Interviewer: This site on adenine phosphoribosyltransferase mixes greasy side chains with charged groups and polar backbone. How does a minibinder cover the former without stranding the latter away from water?

The target sequence is: MLYPEGSNVLIVDDILATGGTAKSAAKLVERIGGRVVGFVFLASLEFLNGRKEIANYPHHALLTYD

The starting binder, 88 residues long, is: LSEEDKELLGSAPFIIYVEPDGVEIPERPGAPASERLKRLKALRRALRSSLEWIESLPRKSRRAMEAYSAIERALEAAEELIEEEEAQ

Predicted structure:
């Protein structure tokens, strides 16, 4: 893990499901002084509405599943 | 950092872009080269898709433009690593 203090951070993950892990990662980055510029995912399970948990950040998924 | 925080950051398959010193794309220790290349190519696809998505927005907020710049830098780093892996 790098030292994100004072850094712009892009969070990338395989799947956006409920959004809980993504939200926790963003909070942790911000606690240690980093700035979350956005999220990128390979896929999103839209029926779980995880986008709601990270709505305040730019975010995108390559693939979506309903 | 609590031990719980360290475990979250170490256990998640996150790729974290760090400025101002450049972009770092974390590696999994011990992963075979073919798995690393597949992951980098998947990342490249997702980053390219993200740039296209931002370009398509009717309005580009300051946050969207900051994300665009970070994604561009992450894409450059991913492409460089892909070239390195393919050259081996």
């Amino acid at each position: 893990m790098l030292y994100p203090e004072g850094s712009n951070v892009l969070i990338v993950d395989d799947i956006l499901a409920t959004g809980g892990t993504a939200k926790s990662a963003a909070k942790l980055v911000e606690r240690i002084g980093g700035r979350v510029v956005g999220f990128v995912f390979l896929a999103s399970l839209e029926f779980l509405n995880g986008r709601k948990e990270i709505a305040n950040y730019p975010h995108h998924a390559l693939l979506t599943y309903d | 950092l609590s031990e719980e925080d360290k475990e979250l950051l170490g256990s998640a398959p996150f790729i974290i872009y760090v400025e101002p010193d450049g972009v770092e794309i974390p590696e999994r220790p011990g992963a075979p080269a073919s798995e690393r290349l597949k992951r980098l190519k998947a990342l490249r696809r997702a980053l390219r898709s993200s740039l296209e998505w931002i370009e398509s927005l009717p309005r580009k907020s300051r946050r969207a433009m900051e994300a665009y710049s970070a994604i561009e830098r992450a894409l450059e780093a991913a492409e460089e690593l892909i070239e390195e892996e393919e050259a081996q």

Designer: Every structure and every change in binding discussed here is computed, not measured. In the starting model, the binder's first strand lies against target Val12 and Asp13. Its second helix covers a patch including target Val40, Leu42 and His60, and its third reaches target Leu10, Arg35 and Pro58. Each trial edits the best binder so far, the incumbent, and is compared with it.

Interviewer: What does methionine in place of Ile16, on the binder's first strand, do?

Designer: Predicted affinity falls. Isoleucine only grazes target Val9 and Leu10, whereas methionine rests on target Val12 and forms a backbone hydrogen bond with Leu10. That looks like a gain, so the contacts don't explain the result. The starting design remains the incumbent.

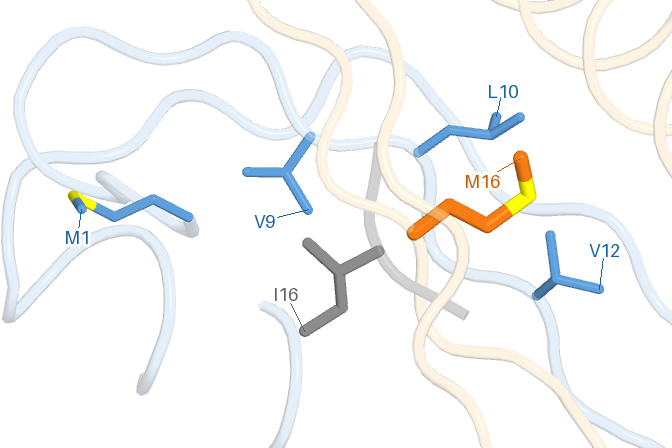
Methionine (orange) in place of binder Ile16 (gray), with target Val9, Leu10 and Val12 in blue. The close-ups each come from a single predicted structure, whose polar contacts are dashed; the text follows the consensus of the predictions, so the two can differ.

Interviewer: And leucine in place of Pro13, on the same strand?

Designer: Predicted affinity rises, and the edit is carried forward. Proline touches target Asp13. Leucine keeps that contact, reaches target Val12 and Leu42, and makes a backbone hydrogen bond with Val12. Binder Ile15 and Tyr17 also settle against target Ile11 and Val9, respectively, although binder Ile71 leaves target Val40. Proline lacks the amide hydrogen used in strand pairing, so leucine plausibly helps by combining an ordinary backbone with greater hydrophobic reach.

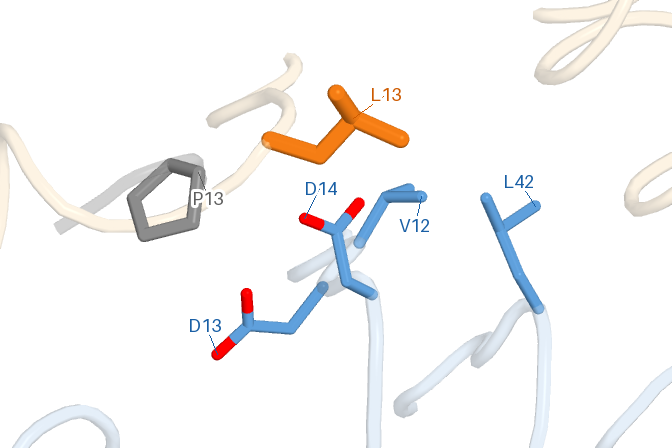
Leucine in place of binder Pro13, beside target Val12, Asp13 and Leu42.

Interviewer: What about tyrosine in place of Val18, further along the strand?

Designer: This is expected to be a much weaker binder. The backbone bond to target Asn8 survives, and tyrosine adds packing against target Asn8, Val9 and Leu10. Other contacts appear near the target's amino terminus, but binder Ile15 loses target Ile11, and binder Ser49 loses its backbone hydrogen bond to target His60. The bulky ring may shift the wider interface. Valine stays.

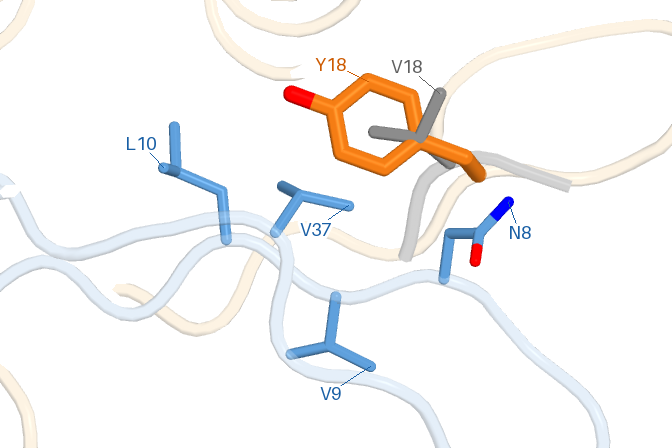
Tyrosine in place of binder Val18, with target Asn8, Val9 and Leu10.

Interviewer: How does arginine in place of Ile15, also on that strand, fare?

Designer: It is predicted to be harmful and is dropped. Isoleucine lies against target Ile11, while arginine merely brushes target Leu10. Binder Leu13 also loses its backbone bond to target Val12 and its contact with Leu42. A charged group probably suits this nonpolar spot poorly, loosening the neighbouring strand pairing.

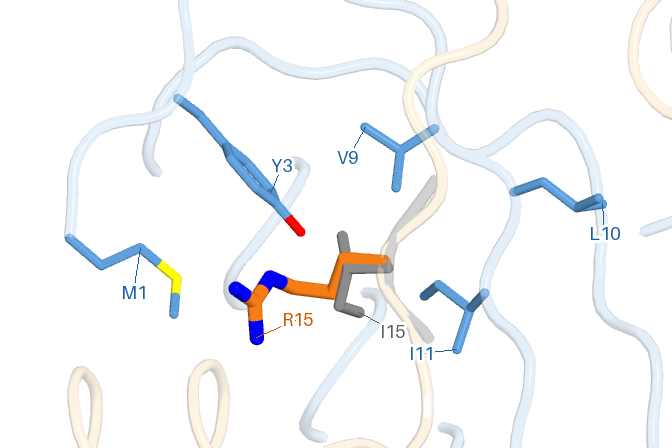
Arginine in place of binder Ile15, near target Leu10 and Ile11.

Interviewer: In the binder's second helix, what comes of proline in place of Ser50?

Designer: Predicted binding is far weaker, so serine stays. Proline retains serine's contact with target His60 and adds Val40. However, binder Ser49 loses its backbone hydrogen bond to target His60, and binder Leu13 and Ala42 both part from target Leu42. Proline interrupts a helix's internal hydrogen bonding, so distortion is a likely cause.

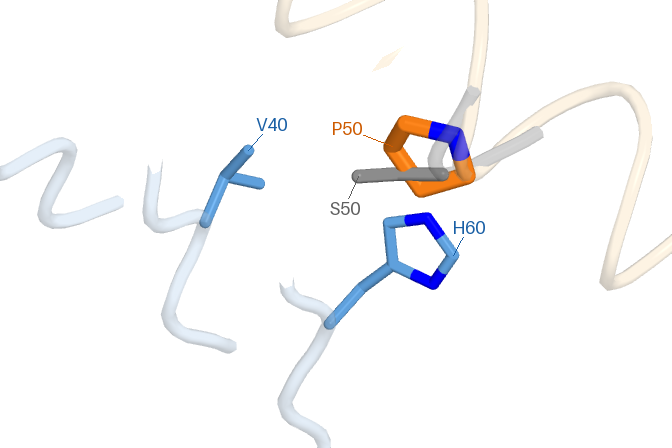
Proline in place of binder Ser50, with target Val40 and His60.

Interviewer: Back on the first strand, what about arginine in place of Glu19?

Designer: Predicted affinity is higher, making this the incumbent. Glutamate simply rests against target Ser7. Arginine does too, while hydrogen bonding to that serine and to the backbone of target Tyr3. Binder Tyr17 gains contact with target Pro4 and Ser7, and binder Val18 with target Asn8. The benefit could come from this snugger strand end, or from removing a negative charge near target Glu5; the new hydrogen bonds need not be the cause.

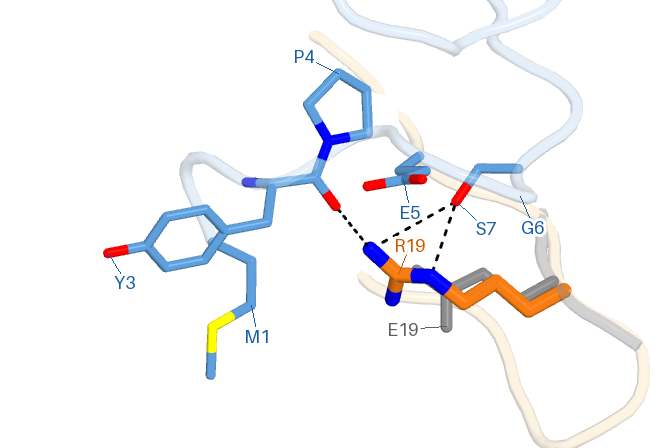
Arginine in place of binder Glu19, beside target Tyr3, Glu5 and Ser7.

Interviewer: What happens with valine in place of Leu13 on that strand?

Designer: Predicted affinity falls sharply, and leucine is retained. Valine keeps the backbone bond to target Val12 and touches Asp13 and Asp14, but gives up packing against target Val12 and Leu42. Binder Ile15 and Ala70 lose target Ile11 and Leu10, respectively. Backbone pairing alone seems insufficient here, with valine probably too short to reach the hydrophobic surface.

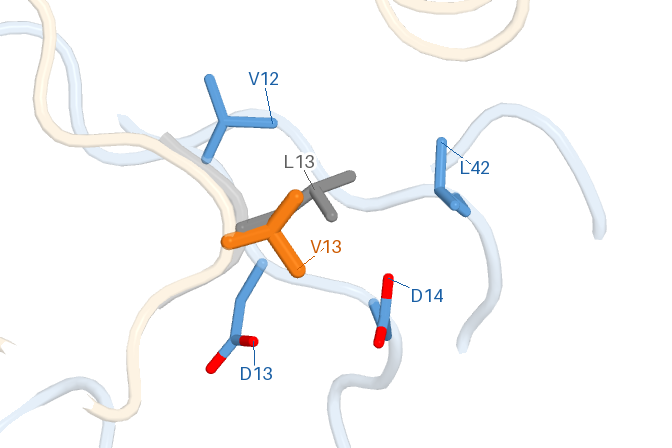
Valine in place of binder Leu13, with target Val12, Asp13, Asp14 and Leu42.

Interviewer: And methionine in place of Leu43, in the second helix?

Designer: Predicted binding is weaker, so the incumbent stands. Both side chains sit against target Val12, and the contacts offer no explanation. Methionine's greater flexibility might make it costlier to hold in place.

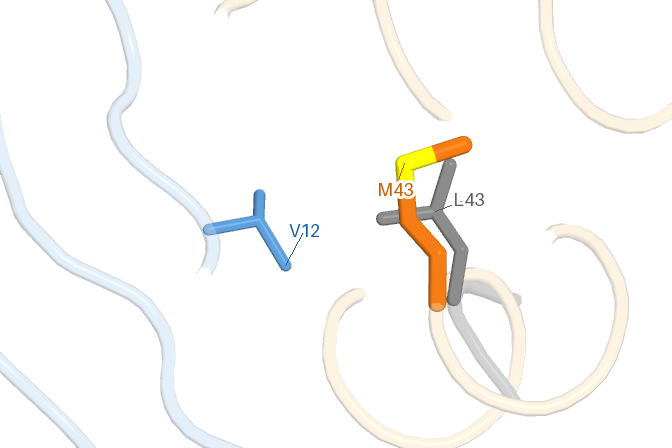
Methionine in place of binder Leu43, next to target Val12.

Interviewer: What does lysine in place of Pro26, on the binder's second strand, do?

Designer: The edit is predicted to be helpful and joins the incumbent. Neither residue has a lasting contact with the target, so the effect appears indirect. Binder Arg28 gains a salt bridge to target Asp13, binder Leu8 meets target Leu28, and binder Ile16 packs against target Val12. Meanwhile, binder Leu13 stops packing against that valine, and binder Ile15 leaves target Ile11. Removing proline's constraint may let the binder settle differently.

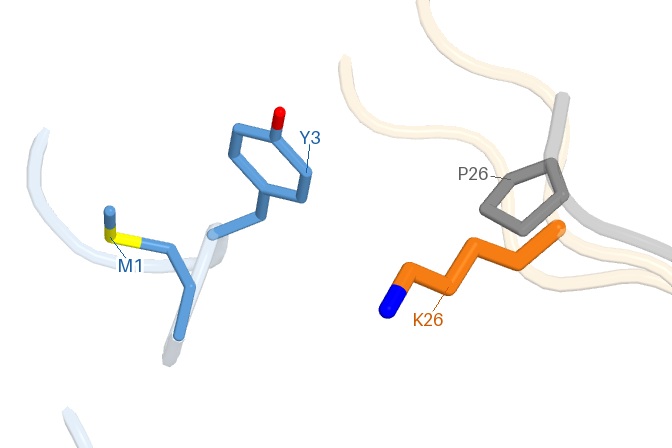
Lysine in place of binder Pro26, with target Met1 and Tyr3.

Interviewer: How about valine in place of Arg19, on the first strand?

Designer: Predicted affinity is about the same, and arginine stays. Valine still touches target Ser7, but the hydrogen bonds to target Tyr3 and Ser7 disappear, as does binder Tyr17's contact with target Pro4. This suggests that the earlier gain owes more to removing glutamate than to arginine's bonds.

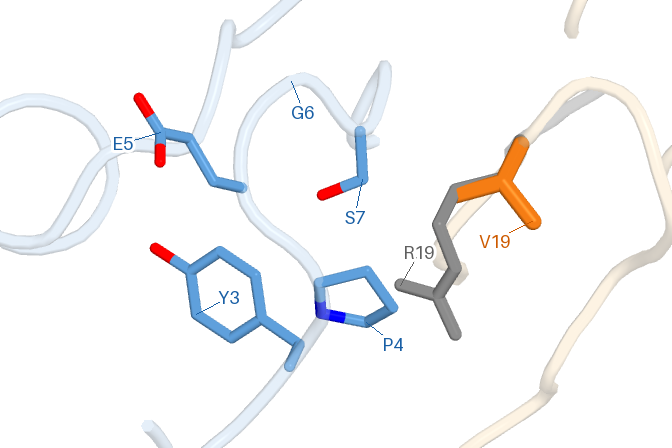
Valine in place of binder Arg19, near target Tyr3, Pro4 and Ser7.

Interviewer: In the third helix, what about valine in place of Ala64?

Designer: It is predicted to be harmless, but is not adopted. Either residue only skims target Pro58, so the added bulk finds little to cover. Binder Trp53 loses its contact with that proline at no evident cost.

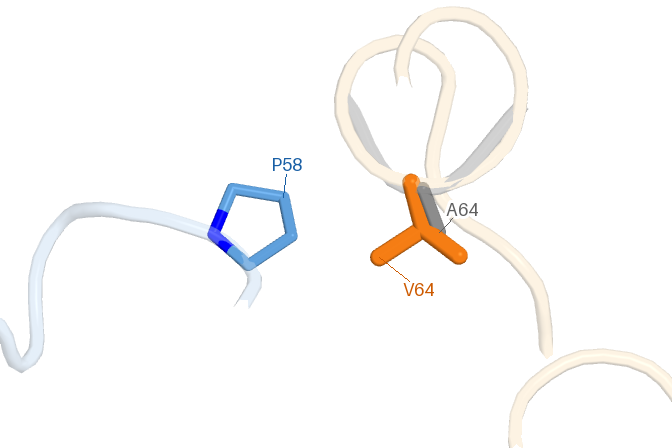
Valine in place of binder Ala64, beside target Pro58.

Interviewer: And isoleucine in place of Ala42, in the second helix?

Designer: Predicted binding hardly changes, so alanine remains. Both residues meet target Leu42, while binder Leu13 loses contact with target Asp14. A methyl group appears sufficient here.

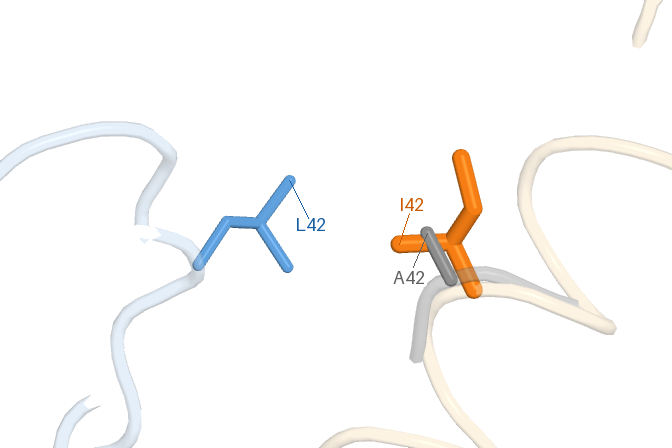
Isoleucine in place of binder Ala42, with target Leu42.

Interviewer: What follows from glutamate in place of Lys6, in the first helix?

Designer: Predicted affinity holds steady, and lysine is kept. Neither side chain engages the target consistently, which probably explains why reversing the charge matters so little.

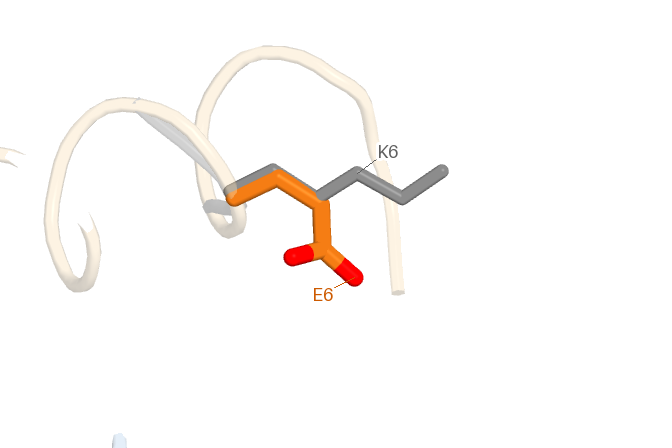
Glutamate in place of binder Lys6, with no target residue near enough to draw.

Interviewer: What about isoleucine in place of Leu8, in the same helix?

Designer: This is expected to be a similarly strong binder, and the incumbent stands. Both isomers cover Ser24, Ala25 and Leu28 on the target's helix, which seems indifferent to their branching. Binder Leu1 slips off target Ile32 without apparent penalty.

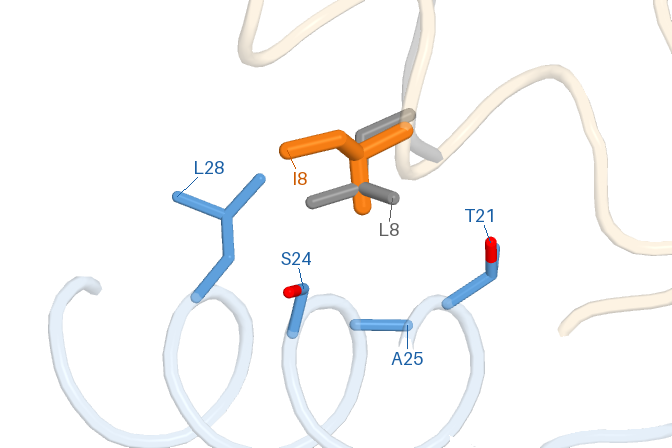
Isoleucine in place of binder Leu8, facing target Ser24, Ala25 and Leu28.

Interviewer: And glutamate in place of Asp5, a turn away?

Designer: Predicted affinity stays roughly level, so aspartate remains. Either acid leans on target Leu28 and forms a salt bridge with target Arg31, apparently leaving room for the extra length. Binder Arg19 loses its hydrogen bond to target Tyr3, again suggesting that this bond is dispensable.

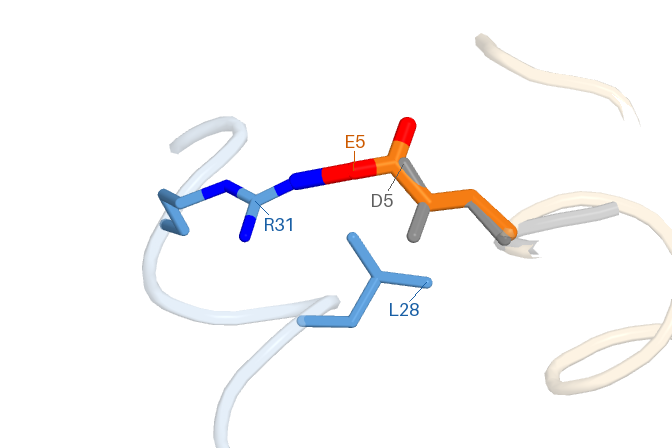
Glutamate in place of binder Asp5, with target Leu28 and Arg31.

Interviewer: How does the trial of methionine in place of Ile71, in the third helix, turn out?

Designer: The edit is predicted to be harmless, though it is not kept. Methionine covers target Leu10 as isoleucine does, so either hydrophobic shape seems adequate. Binder Leu13 loses target Asp14, and binder Arg19 its bond to target Tyr3.

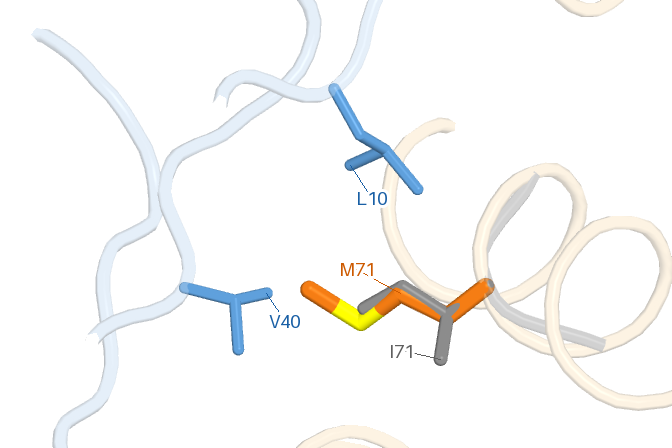
Methionine in place of binder Ile71, near target Leu10 and Val40.

Interviewer: On the second strand, what about asparagine in place of Glu24?

Designer: There is little change in predicted binding, and glutamate stays. It rests against target Tyr3, whereas asparagine makes no persistent contact, so that interaction probably contributes little.

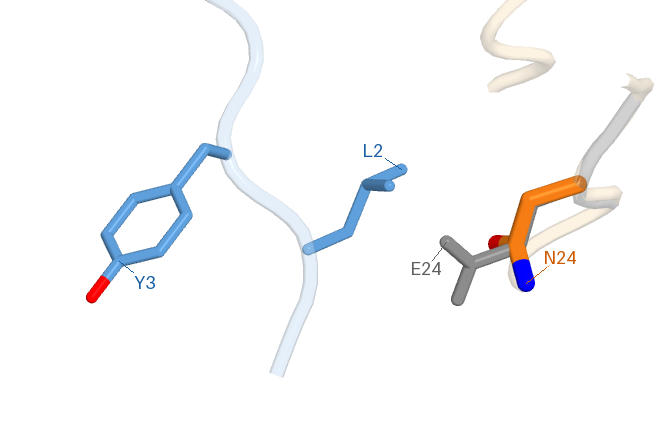
Asparagine in place of binder Glu24, with target Leu2 and Tyr3.

Interviewer: And aspartate in place of Glu66, in the third helix?

Designer: Predicted affinity is essentially unchanged, leaving the incumbent in place. The shorter acid preserves the salt bridge to target Arg35 and also packs against it. Either length apparently brings the charge within reach.

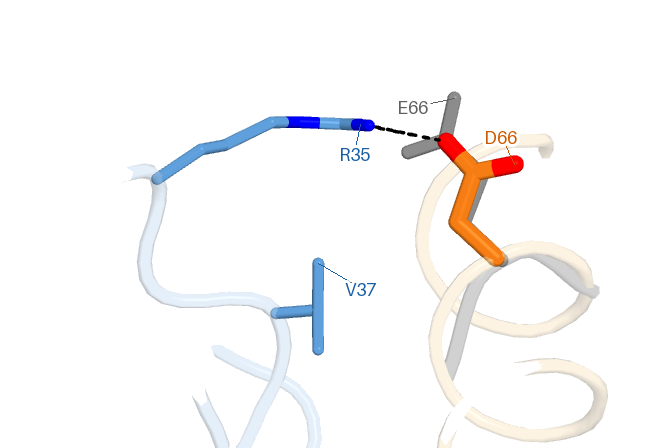
Aspartate in place of binder Glu66, beside target Arg35 and Val37.

Interviewer: What does lysine in place of Leu8, in the first helix, do?

Designer: Predicted binding is much the same, and leucine is retained. Lysine gives up target Ser24 and Ala25 but still touches target Leu28. Its hydrocarbon stem may partly stand in for leucine while its charged tip stays in water.

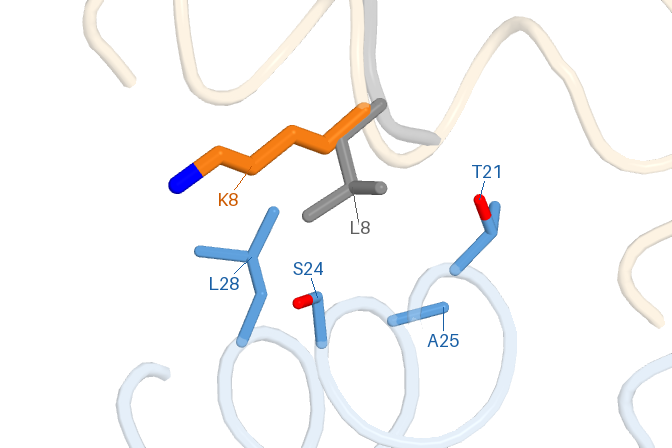
Lysine in place of binder Leu8, with target Ser24, Ala25 and Leu28.

Interviewer: Which design comes out best overall?

Designer: The one with leucine in place of Pro13, arginine in place of Glu19 and lysine in place of Pro26. It is expected to be a far stronger binder than the start, and its interface is modelled with confidence.

Its sequence is: LSEEDKELLGSALFIIYVRPDGVEIKERPGAPASERLKRLKALRRALRSSLEWIESLPRKSRRAMEAYSAIERALEAAEELIEEEEAQ

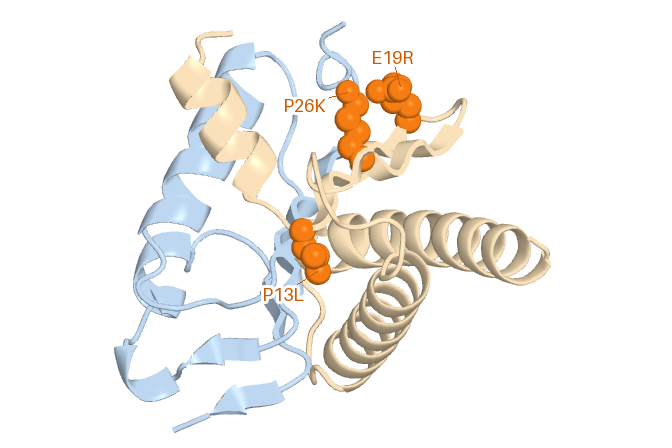
The final complex, with the target pale blue, the binder pale orange and side chains that differ from the start as orange spheres.

Interviewer: So what does this target want from a binder?

Designer: The predictions favor a strand paired with the target's own, with binder Leu13, Phe14, Ile16 and Val18 making backbone bonds along target Val12, Leu10 and Asn8. Side chains matter too. On the binder, the preferences are leucine's reach at 13, isoleucine at 15 and 16, compact valine at 18, arginine or valine over glutamate at 19, and lysine over proline at 26.

The second helix supports that strand, with binder Leu43 on target Val12 and binder Ser49, Ser50 and Trp53 around target His60. Acids at binder positions 5 and 66 pair with target arginines, and either length serves. Binder positions 8, 42 and 71 also touch the target but tolerate the alternatives tried.

The predictions argue against proline at binder position 13 or 50, valine at 13, arginine at 15, tyrosine at 18, and methionine at 16 or 43. Several of those add local contacts while predicted affinity falls, so an edit is best judged across the whole interface.